The binder covers a patch of strands and loops on an SH3b domain-containing protein from Cyanophyceae. The surface offers a cluster of hydrophobic side chains, a tyrosine and a glycine-rich loop, along with several positive charges.

The target's sequence is MKASVLSGLAVALMSSLFSQPVHAEMLTLGEASGGQLVRLDTQSIQRNGGGASWWSGFTYYLGNERINAGAHCGRGIWEVDGQEYSPQSQATRNMLKVVCSARHIRPMEDMGFVLVFDPPSNVRSSPGGNVKCTLEDMQVVSVYVEPENGWYMTNACGGRGWIHETQIRTFR

The starting design, a 68-residue minibinder, is MIKYLKEFKKFLSKHGVDFKSVLKEAGGTDLDASDDISLEELNEITFRLGKKNAELVLDFMDKIKKKQ

A model of the two together, with the target as the first chain:
């Protein structure tokens, strides 16, 4: 005798799993020298000007304080309301490195921007091959989105390079 | 200034690719390519290229670096 009767309860496949919030991406960078949490609005990053005089606008949070700033990447500083600041903590050093490597540009359909989130991170001459260069800073790099066994093609070393998926996070 | 433009055009041509099509895909015009091109500029245009053309530019850069 077979009791197959009560399997009709194929329930709870109600799915809102693909509902995604539409909001700015916050990158938590750690504490500033004063102990305040540094968070970067990654979607606020916008390059301005051209040639040697370019600068990068961005919004960050120091604790609960929302701050609009401009990075002078060639000088390694940022400016808020006419005041210049140099990074005094790893969090603010990383903030400036991310701001200065990010692009405000529409991505190609087969590429993406990713964060090298825990340097040093090796870029290799082939998937799993010899080290071509080492990325020493937290930074935004571009990759082609189709991996090869967990390896992404990147131009981060100049020329053709490969970075492993464990070294990168999505960046928005 | 180092002159890579003629070598780059030759490299593309050997692979059946026209320089003007790469420049157009990268968002440039013939007027924007009036001078020469640096390795740094070549690396930057891959940012705006599909994978196939980007691979050619990146391979050219690697070839040039090995000769220097």
């Amino acid at each position: 005798m077979k009791a197959s009767v009560l399997s009709g309860l194929a329930v709870a496949l109600m799915s809102s799993l693909f509902s995604q919030p539409v909001h700015a991406e916050m990158l938590t960078l750690g504490e500033a020298s004063g102990g305040q949490l540094v968070r970067l609005d990654t979607q606020s990053i916008q390059r301005n000007g051209g040639g040697a005089s370019w600068w990068s606008g961005f919004t960050y949070y120091l604790g609960n304080e929302r701050i609009n700033a401009g990075a002078h990447c060639g000088r390694g500083i940022w400016e808020v309301d006419g005041q210049e600041y140099s990074p005094q903590s790893q969090a603010t050093r990383n903030m400036l490195k991310v701001v200065c490597s990010a692009r405000h540009i529409r991505p190609m359909e087969d590429m993406g921007f990713v964060l090298v989130f825990d340097p040093p991170s090796n870029v290799r001459s082939s998937p799993g091959g010899n080290v071509k260069c080492t990325l020493e800073d937290m930074q935004v790099v571009s990759v082609y989105v189709e991996p090869e066994n967990g390896w992404y093609m990147t131009n981060a070393c100049g020329g053709r390079g490969w970075i492993h998926e464990t070294q990168i996070r999505t960046f928005r | 200034m180092i002159k890579y433009l003629k070598e780059f055009k030759k490299f593309l041509s050997k692979h059946g690719v026209d320089f003007k099509s790469v420049l157009k895909e990268a968002g440039g015009t013939d007027l924007d390519a009036s001078d020469d091109i640096s390795l740094e500029e070549l690396n930057e245009i891959t940012f705006r290229l599909g994978k196939k053309n980007a691979e050619l530019v990146l391979d050219f850069m690697d070839k040039i670096k090995k000769k220097q």

The binder's fourth helix lies against the target's Arg103, Ile105, Phe113 and Asn155, and its fifth runs past Tyr144 and Met153 toward Arg160 and Lys132. Any residue numbered above 100 belongs to the target. The structures are computed, and the binding effects are predicted from them rather than measured. Each variant builds on the working design, the best one so far.

The first variant changes glutamate 44 to aspartate and lysine 65 to phenylalanine. Its predicted interaction loses strength against the starting design. The shorter Asp44 gives up a salt bridge to the target's Arg103, while Phe65 rests on Gly158 without the lysine's hydrogen bonds to the backbone of Cys157 and Gly158. Either loss could be responsible, and neither swap is kept.

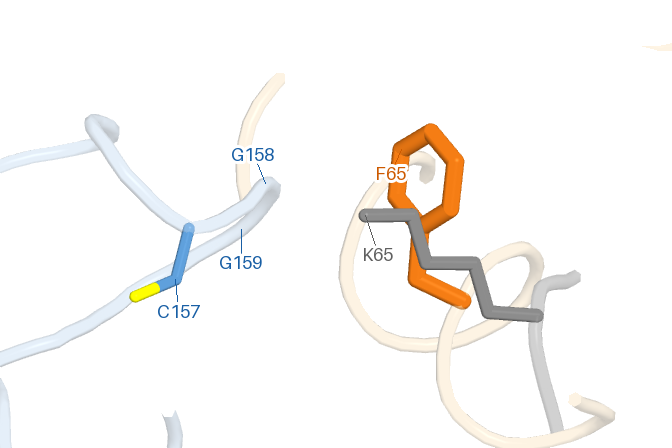
Lysine 65 (gray) to phenylalanine (orange), with the target's Cys157, Gly158 and Gly159 in blue. The close-ups each come from a single predicted structure, whose polar contacts are dashed; the text follows the consensus of the predictions, so the two can differ.

Next come glutamate 25 to aspartate and glutamate 55 to aspartate. The predicted affinity roughly equals that of the working design, which stays. Position 25 loses only a glancing contact. In the fifth helix, Asp55 keeps the salt bridge to Arg160 and trades Met153 for packing and a hydrogen bond with Tyr144. Gains and losses along the fourth helix may also cancel.

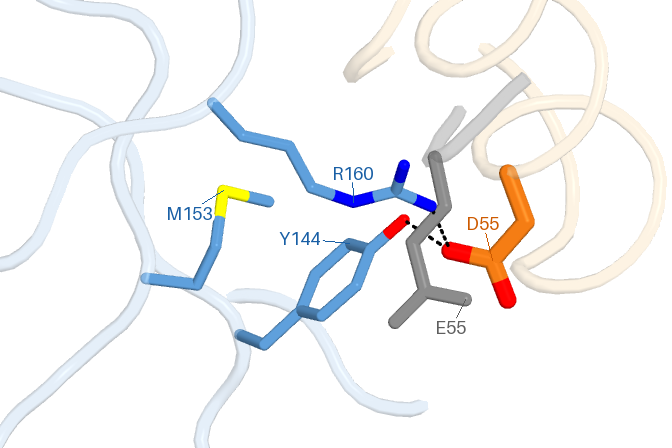
Glutamate 55 to aspartate, with the target's Tyr144, Met153 and Arg160.

If aspartate 59 to glutamate and aspartate 62 to glutamate go ahead, the working design is expected to remain by far the better binder. The aspartates form salt bridges from the fifth helix to Arg160 and Lys132, respectively, whereas the variant cannot be placed reliably on the target. Since charge is preserved, extra length at one or both sites is the likely trouble.

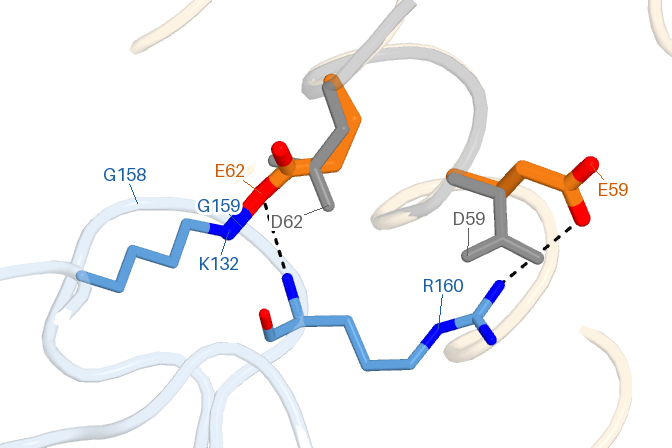
Aspartates 59 and 62 to glutamate, with the target's Lys132, Gly158, Gly159 and Arg160.

With methionine 61 to isoleucine, the modelled interaction gains strength over the working design. Packing shifts from the target's Gly158 to Gly159, and the binder's Asn43 picks up a hydrogen bond to the Gly159 backbone. Glycines leave the main chain exposed, and a compact, less flexible side chain may settle against it more easily. Ile61 is carried forward.

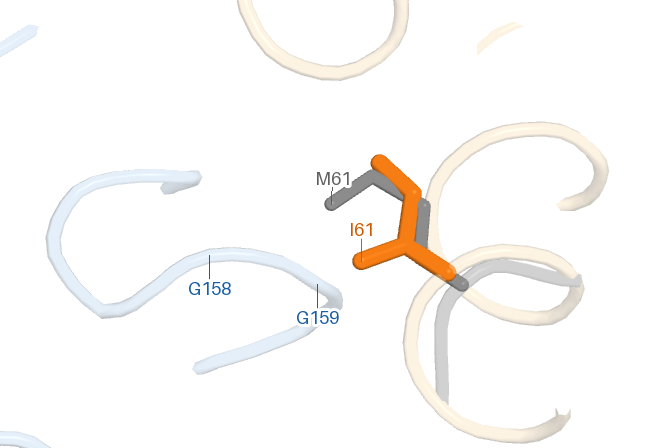
Methionine 61 to isoleucine, beside the target's Gly158 and Gly159.

Isoleucine 45 to leucine and phenylalanine 47 to isoleucine, both in the fourth helix, confer a predicted affinity that exceeds the working design's. Neither residue at 45 engages the target consistently. Ile47 retains Arg103, Ile105 and Met111 but gives up Phe113, Ser142 and a backbone hydrogen bond with Met108. Those losses do not explain a gain, though the branched side chain may fit more comfortably. Both swaps are kept.

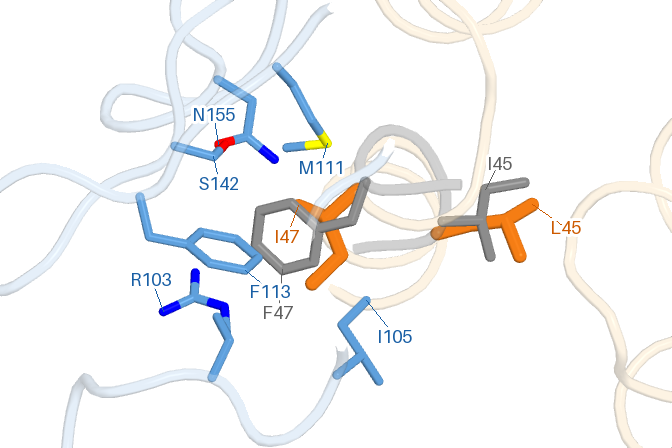
Phenylalanine 47 to isoleucine and isoleucine 45 to leucine, with target residues including Arg103, Ile105, Met111 and Phe113.

If glutamate 55 to isoleucine goes ahead, the working design is predicted to be about matched as a binder. Isoleucine lies against Met153 and Arg160 as glutamate does. The salt bridge disappears, perhaps offset by a new hydrogen bond from the binder's Lys51 to the Val145 backbone. The working design is unchanged.

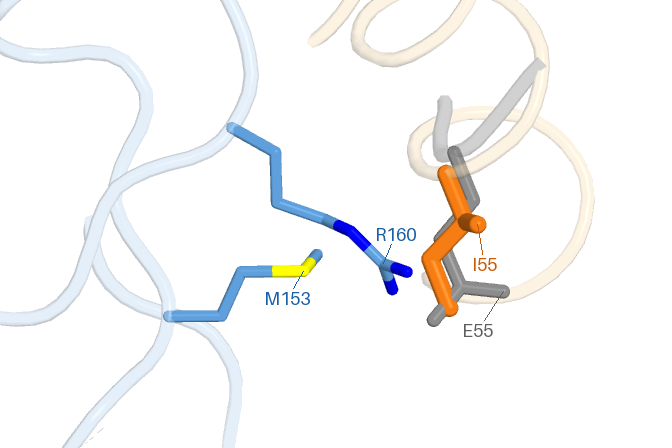
Glutamate 55 to isoleucine, with the target's Met153 and Arg160.

The variant carrying leucine 58 to glycine and aspartate 59 to serine makes a weaker predicted interaction than the working design. Leu58 nestles against Asn155, Gly159 and Arg160, packing that glycine cannot supply, and Ser59 only grazes the arginine with which aspartate pairs. Glycine may also loosen the helix. These costs cannot be separated, and both swaps are dropped.

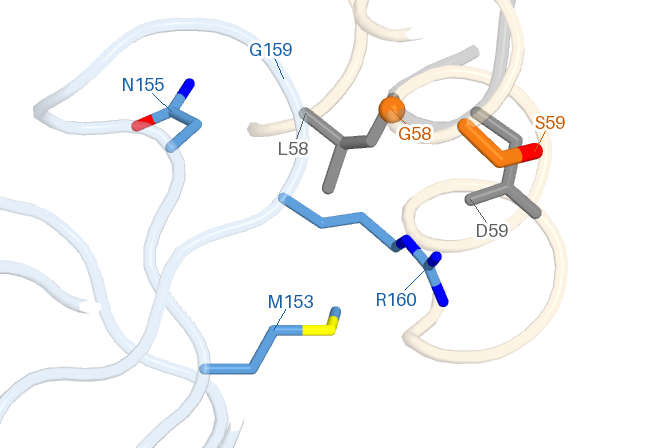
Leucine 58 to glycine and aspartate 59 to serine, with the target's Met153, Asn155, Gly159 and Arg160.

For lysine 3 to asparagine together with glutamate 55 to isoleucine, the computed affinity exceeds that of the working design. Ile55 again meets Met153 and Arg160, and Lys51 again reaches Val145. Since Ile55 alone makes little difference, the gain seems to need Asn3, by itself or in combination. That loop position has no lasting target contact before or after, so the interface offers no explanation. Both swaps join the working design.

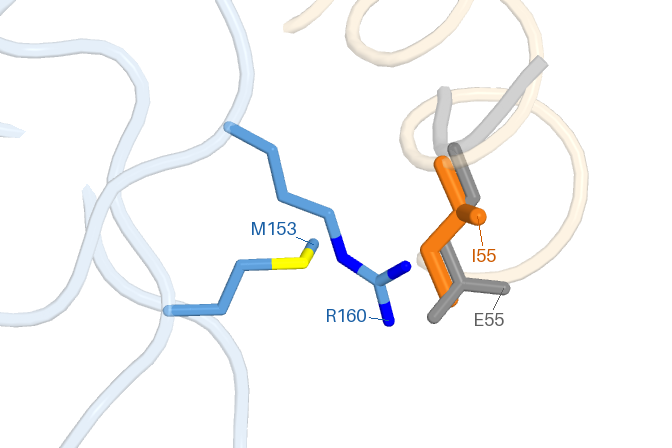
Glutamate 55 to isoleucine, beside the target's Met153 and Arg160.

Should glutamate 44 to lysine and arginine 48 to tyrosine go ahead, the working design is expected to stay the better binder. Tyr48 makes firmer contact with Ile105 than the arginine does, but Lys44 abolishes the salt bridge to Arg103. As with Asp44, losing that pairing is a plausible cause, though neither variant isolates it.

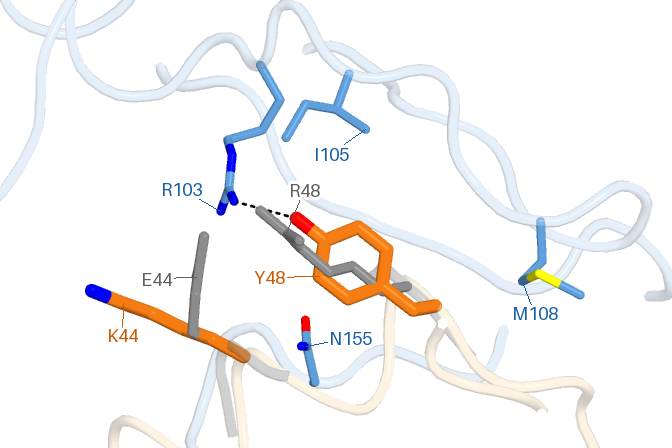
Arginine 48 to tyrosine and glutamate 44 to lysine, with the target's Arg103, Ile105, Met108 and Asn155.

With alanine 54 to glycine and aspartate 59 to asparagine, the modelled interaction keeps about the strength of the working design. Position 54 largely lets go of Tyr144, and 59 loses its salt bridge to Arg160, while Ile47 picks up Pro107, Met108 and Ser142, possibly in compensation. The charge at 59 appears dispensable here, but neither swap is adopted.

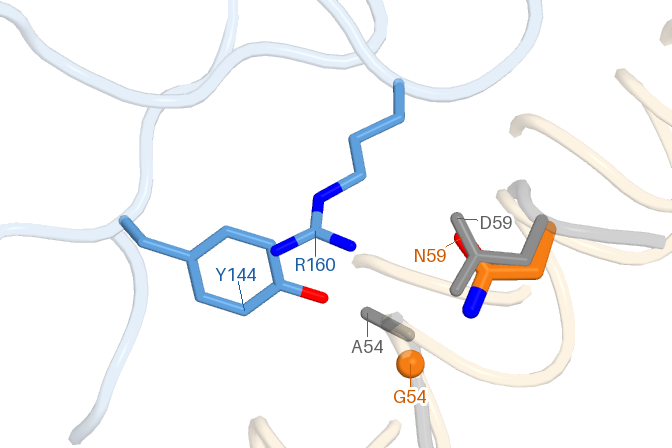
Aspartate 59 to asparagine and alanine 54 to glycine, with the target's Tyr144 and Arg160.

The predicted affinity conferred by leucine 49 to phenylalanine trails that of the working design. Leu49, in the loop joining the two interface helices, hydrogen-bonds to Tyr144 through its backbone. Phe49 loses that bond and merely brushes Met108, Asp110 and Tyr144. The bulkier ring probably shifts the loop, so leucine stays.

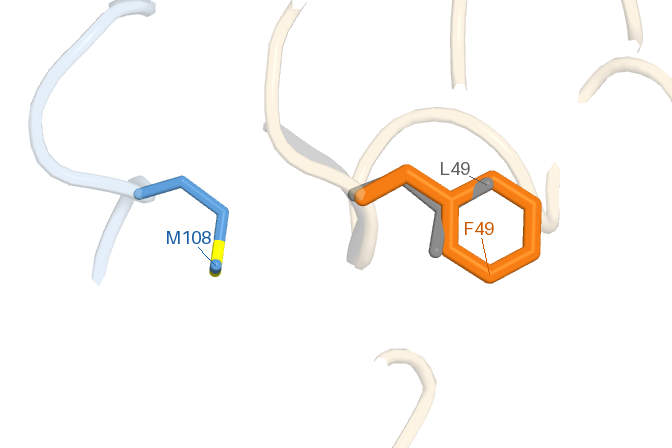
Leucine 49 to phenylalanine, near the target's Met108.

If arginine 48 to asparagine and aspartate 62 to lysine go ahead, the working design is predicted to remain much the better binder. No dependable bound arrangement emerges for the variant. Arg48 has only marginal contacts to lose, so suspicion falls on position 62, where a long, positive side chain replaces an acid lying close to Lys132 and Arg160.

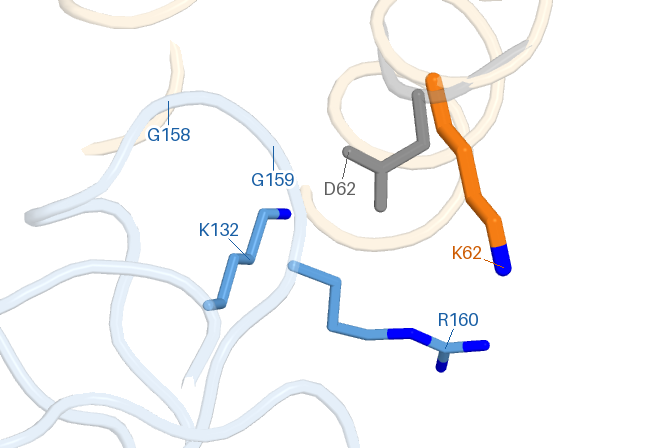
Aspartate 62 to lysine, with the target's Lys132, Gly158, Gly159 and Arg160.

Threonine 46 to glycine with aspartate 62 to asparagine gives a computed interaction about as strong as the working design's. Gly46 keeps the backbone hydrogen bond to Tyr144 but loses threonine's bond to Asn155. Asn62 replaces the Lys132 salt bridge with a hydrogen bond and still holds the Arg160 backbone, suggesting that size and hydrogen bonding matter more here than negative charge. Neither swap is retained.

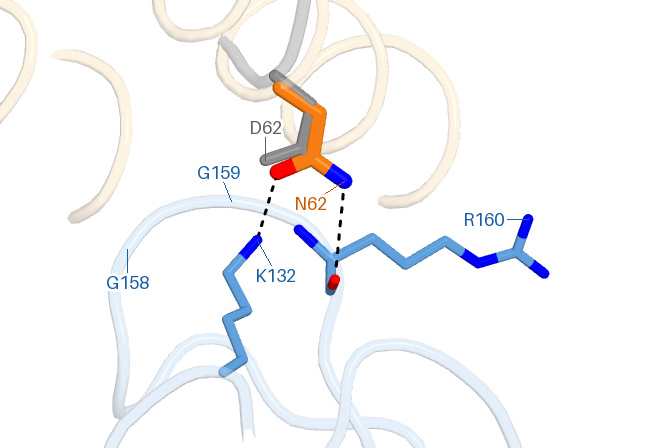
Aspartate 62 to asparagine, with the target's Lys132, Gly158, Gly159 and Arg160.

The affinity predicted for isoleucine 55 to lysine roughly equals that of the working design. Lysine preserves the packing against Met153 and Arg160, presumably through its hydrocarbon stem, despite bringing a like charge near the arginine. The position seems fairly indifferent to charge, and Ile55 stays.

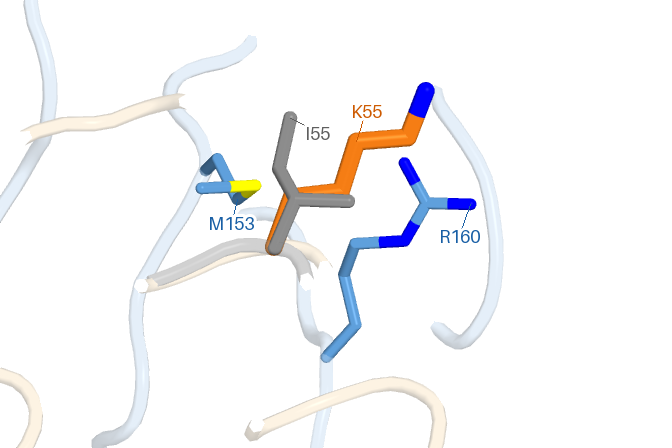
Isoleucine 55 to lysine, with the target's Met153 and Arg160.

If isoleucine 47 to glutamine and isoleucine 55 to aspartate go ahead, the working design is expected to remain the better binder by a wide margin. Gln47 hydrogen-bonds to Arg103 but leaves Ile105 and Phe113. Asp55 engages Tyr144 and Arg160, while the binder's Thr46 and Leu49 lose their backbone bonds to that tyrosine. Asp55 is tolerated in an earlier variant, so a polar group at the hydrophobic cluster is the likelier cause.

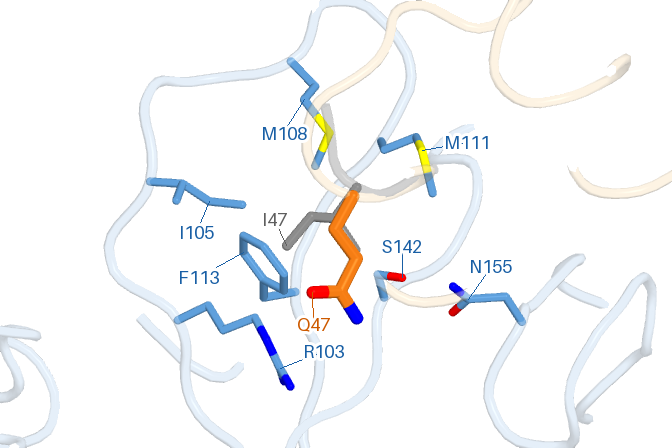
Isoleucine 47 to glutamine, with target residues including Arg103, Ile105, Phe113 and Ser142.

With threonine 29 to alanine and leucine 42 to isoleucine, the predicted interaction loses strength against the working design. These positions, in the third and fourth helices, make no sustained target contact in either form. Ile47 gains contacts, but Lys51 loses its hydrogen bonds with Asp110 and Val145, so the effect may be indirect, through how the helices sit. Both swaps are discarded.

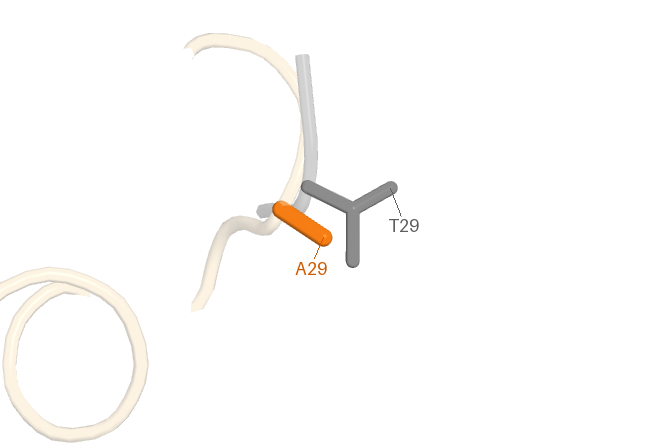
Threonine 29 to alanine, with no target residue near enough to show.

The computed affinity conferred by isoleucine 47 to phenylalanine trails that of the working design. The restored ring keeps Arg103, Ile105 and Phe113 and adds Ser142 and Asn155, so the extent of contact does not explain the result. Because Leu45 remains, this swap isolates a preference for isoleucine at 47, perhaps a matter of shape. Ile47 stays.

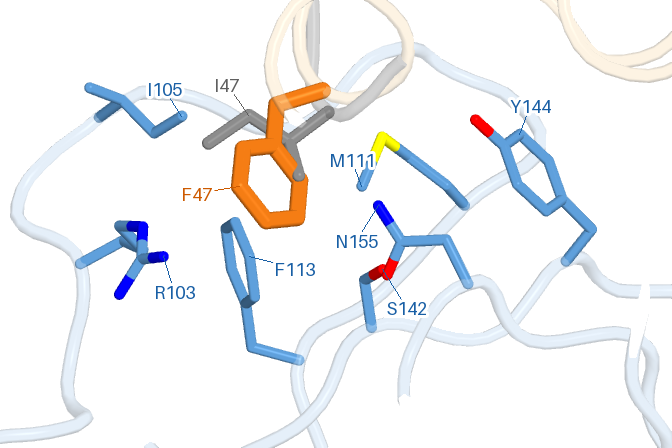
Isoleucine 47 to phenylalanine, with target residues including Arg103, Ile105, Phe113, Ser142 and Asn155.

The best design overall combines lysine 3 to asparagine, isoleucine 45 to leucine, phenylalanine 47 to isoleucine, glutamate 55 to isoleucine and methionine 61 to isoleucine. Its interface is modelled with confidence, and it is predicted to bind far better than the starting design.

Its sequence is MINYLKEFKKFLSKHGVDFKSVLKEAGGTDLDASDDISLEELNELTIRLGKKNAILVLDFIDKIKKKQ

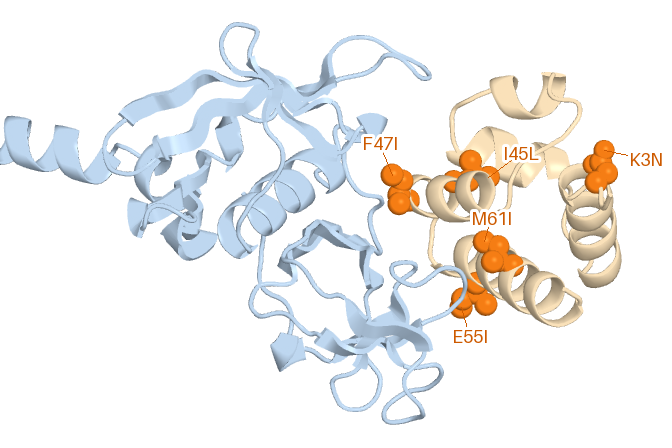
The whole final complex, with the target pale blue, the binder pale orange and the side chains that differ from the start as orange spheres.

Against this target, the predictions favor aliphatic packing flanked by well-placed polar groups. On the binder, that means isoleucine at 47 against the target's Ile105 and Phe113, isoleucine at 61 against Gly159, and probably leucine at 58 on the same loop. Paired swaps point to glutamate at 44 to reach Arg103 and to short polar side chains, aspartate or asparagine, at 59 and 62 near Arg160 and Lys132. The favored design also keeps hydrogen bonds from Asn43 to Asn155, from the Thr46 and Leu49 backbones to Tyr144, and from Lys51 to Asp110 and Val145, while position 55 accepts varied chemistry.

The predictions argue against phenylalanine at 47 or 49. Less directly, because the swaps come in pairs, they also discourage a polar residue at 47, glycine at 58, a shortened or positive side chain at 44, and longer side chains at 59 and 62. Even modest changes away from the interface deserve care, since they too can shift predicted binding.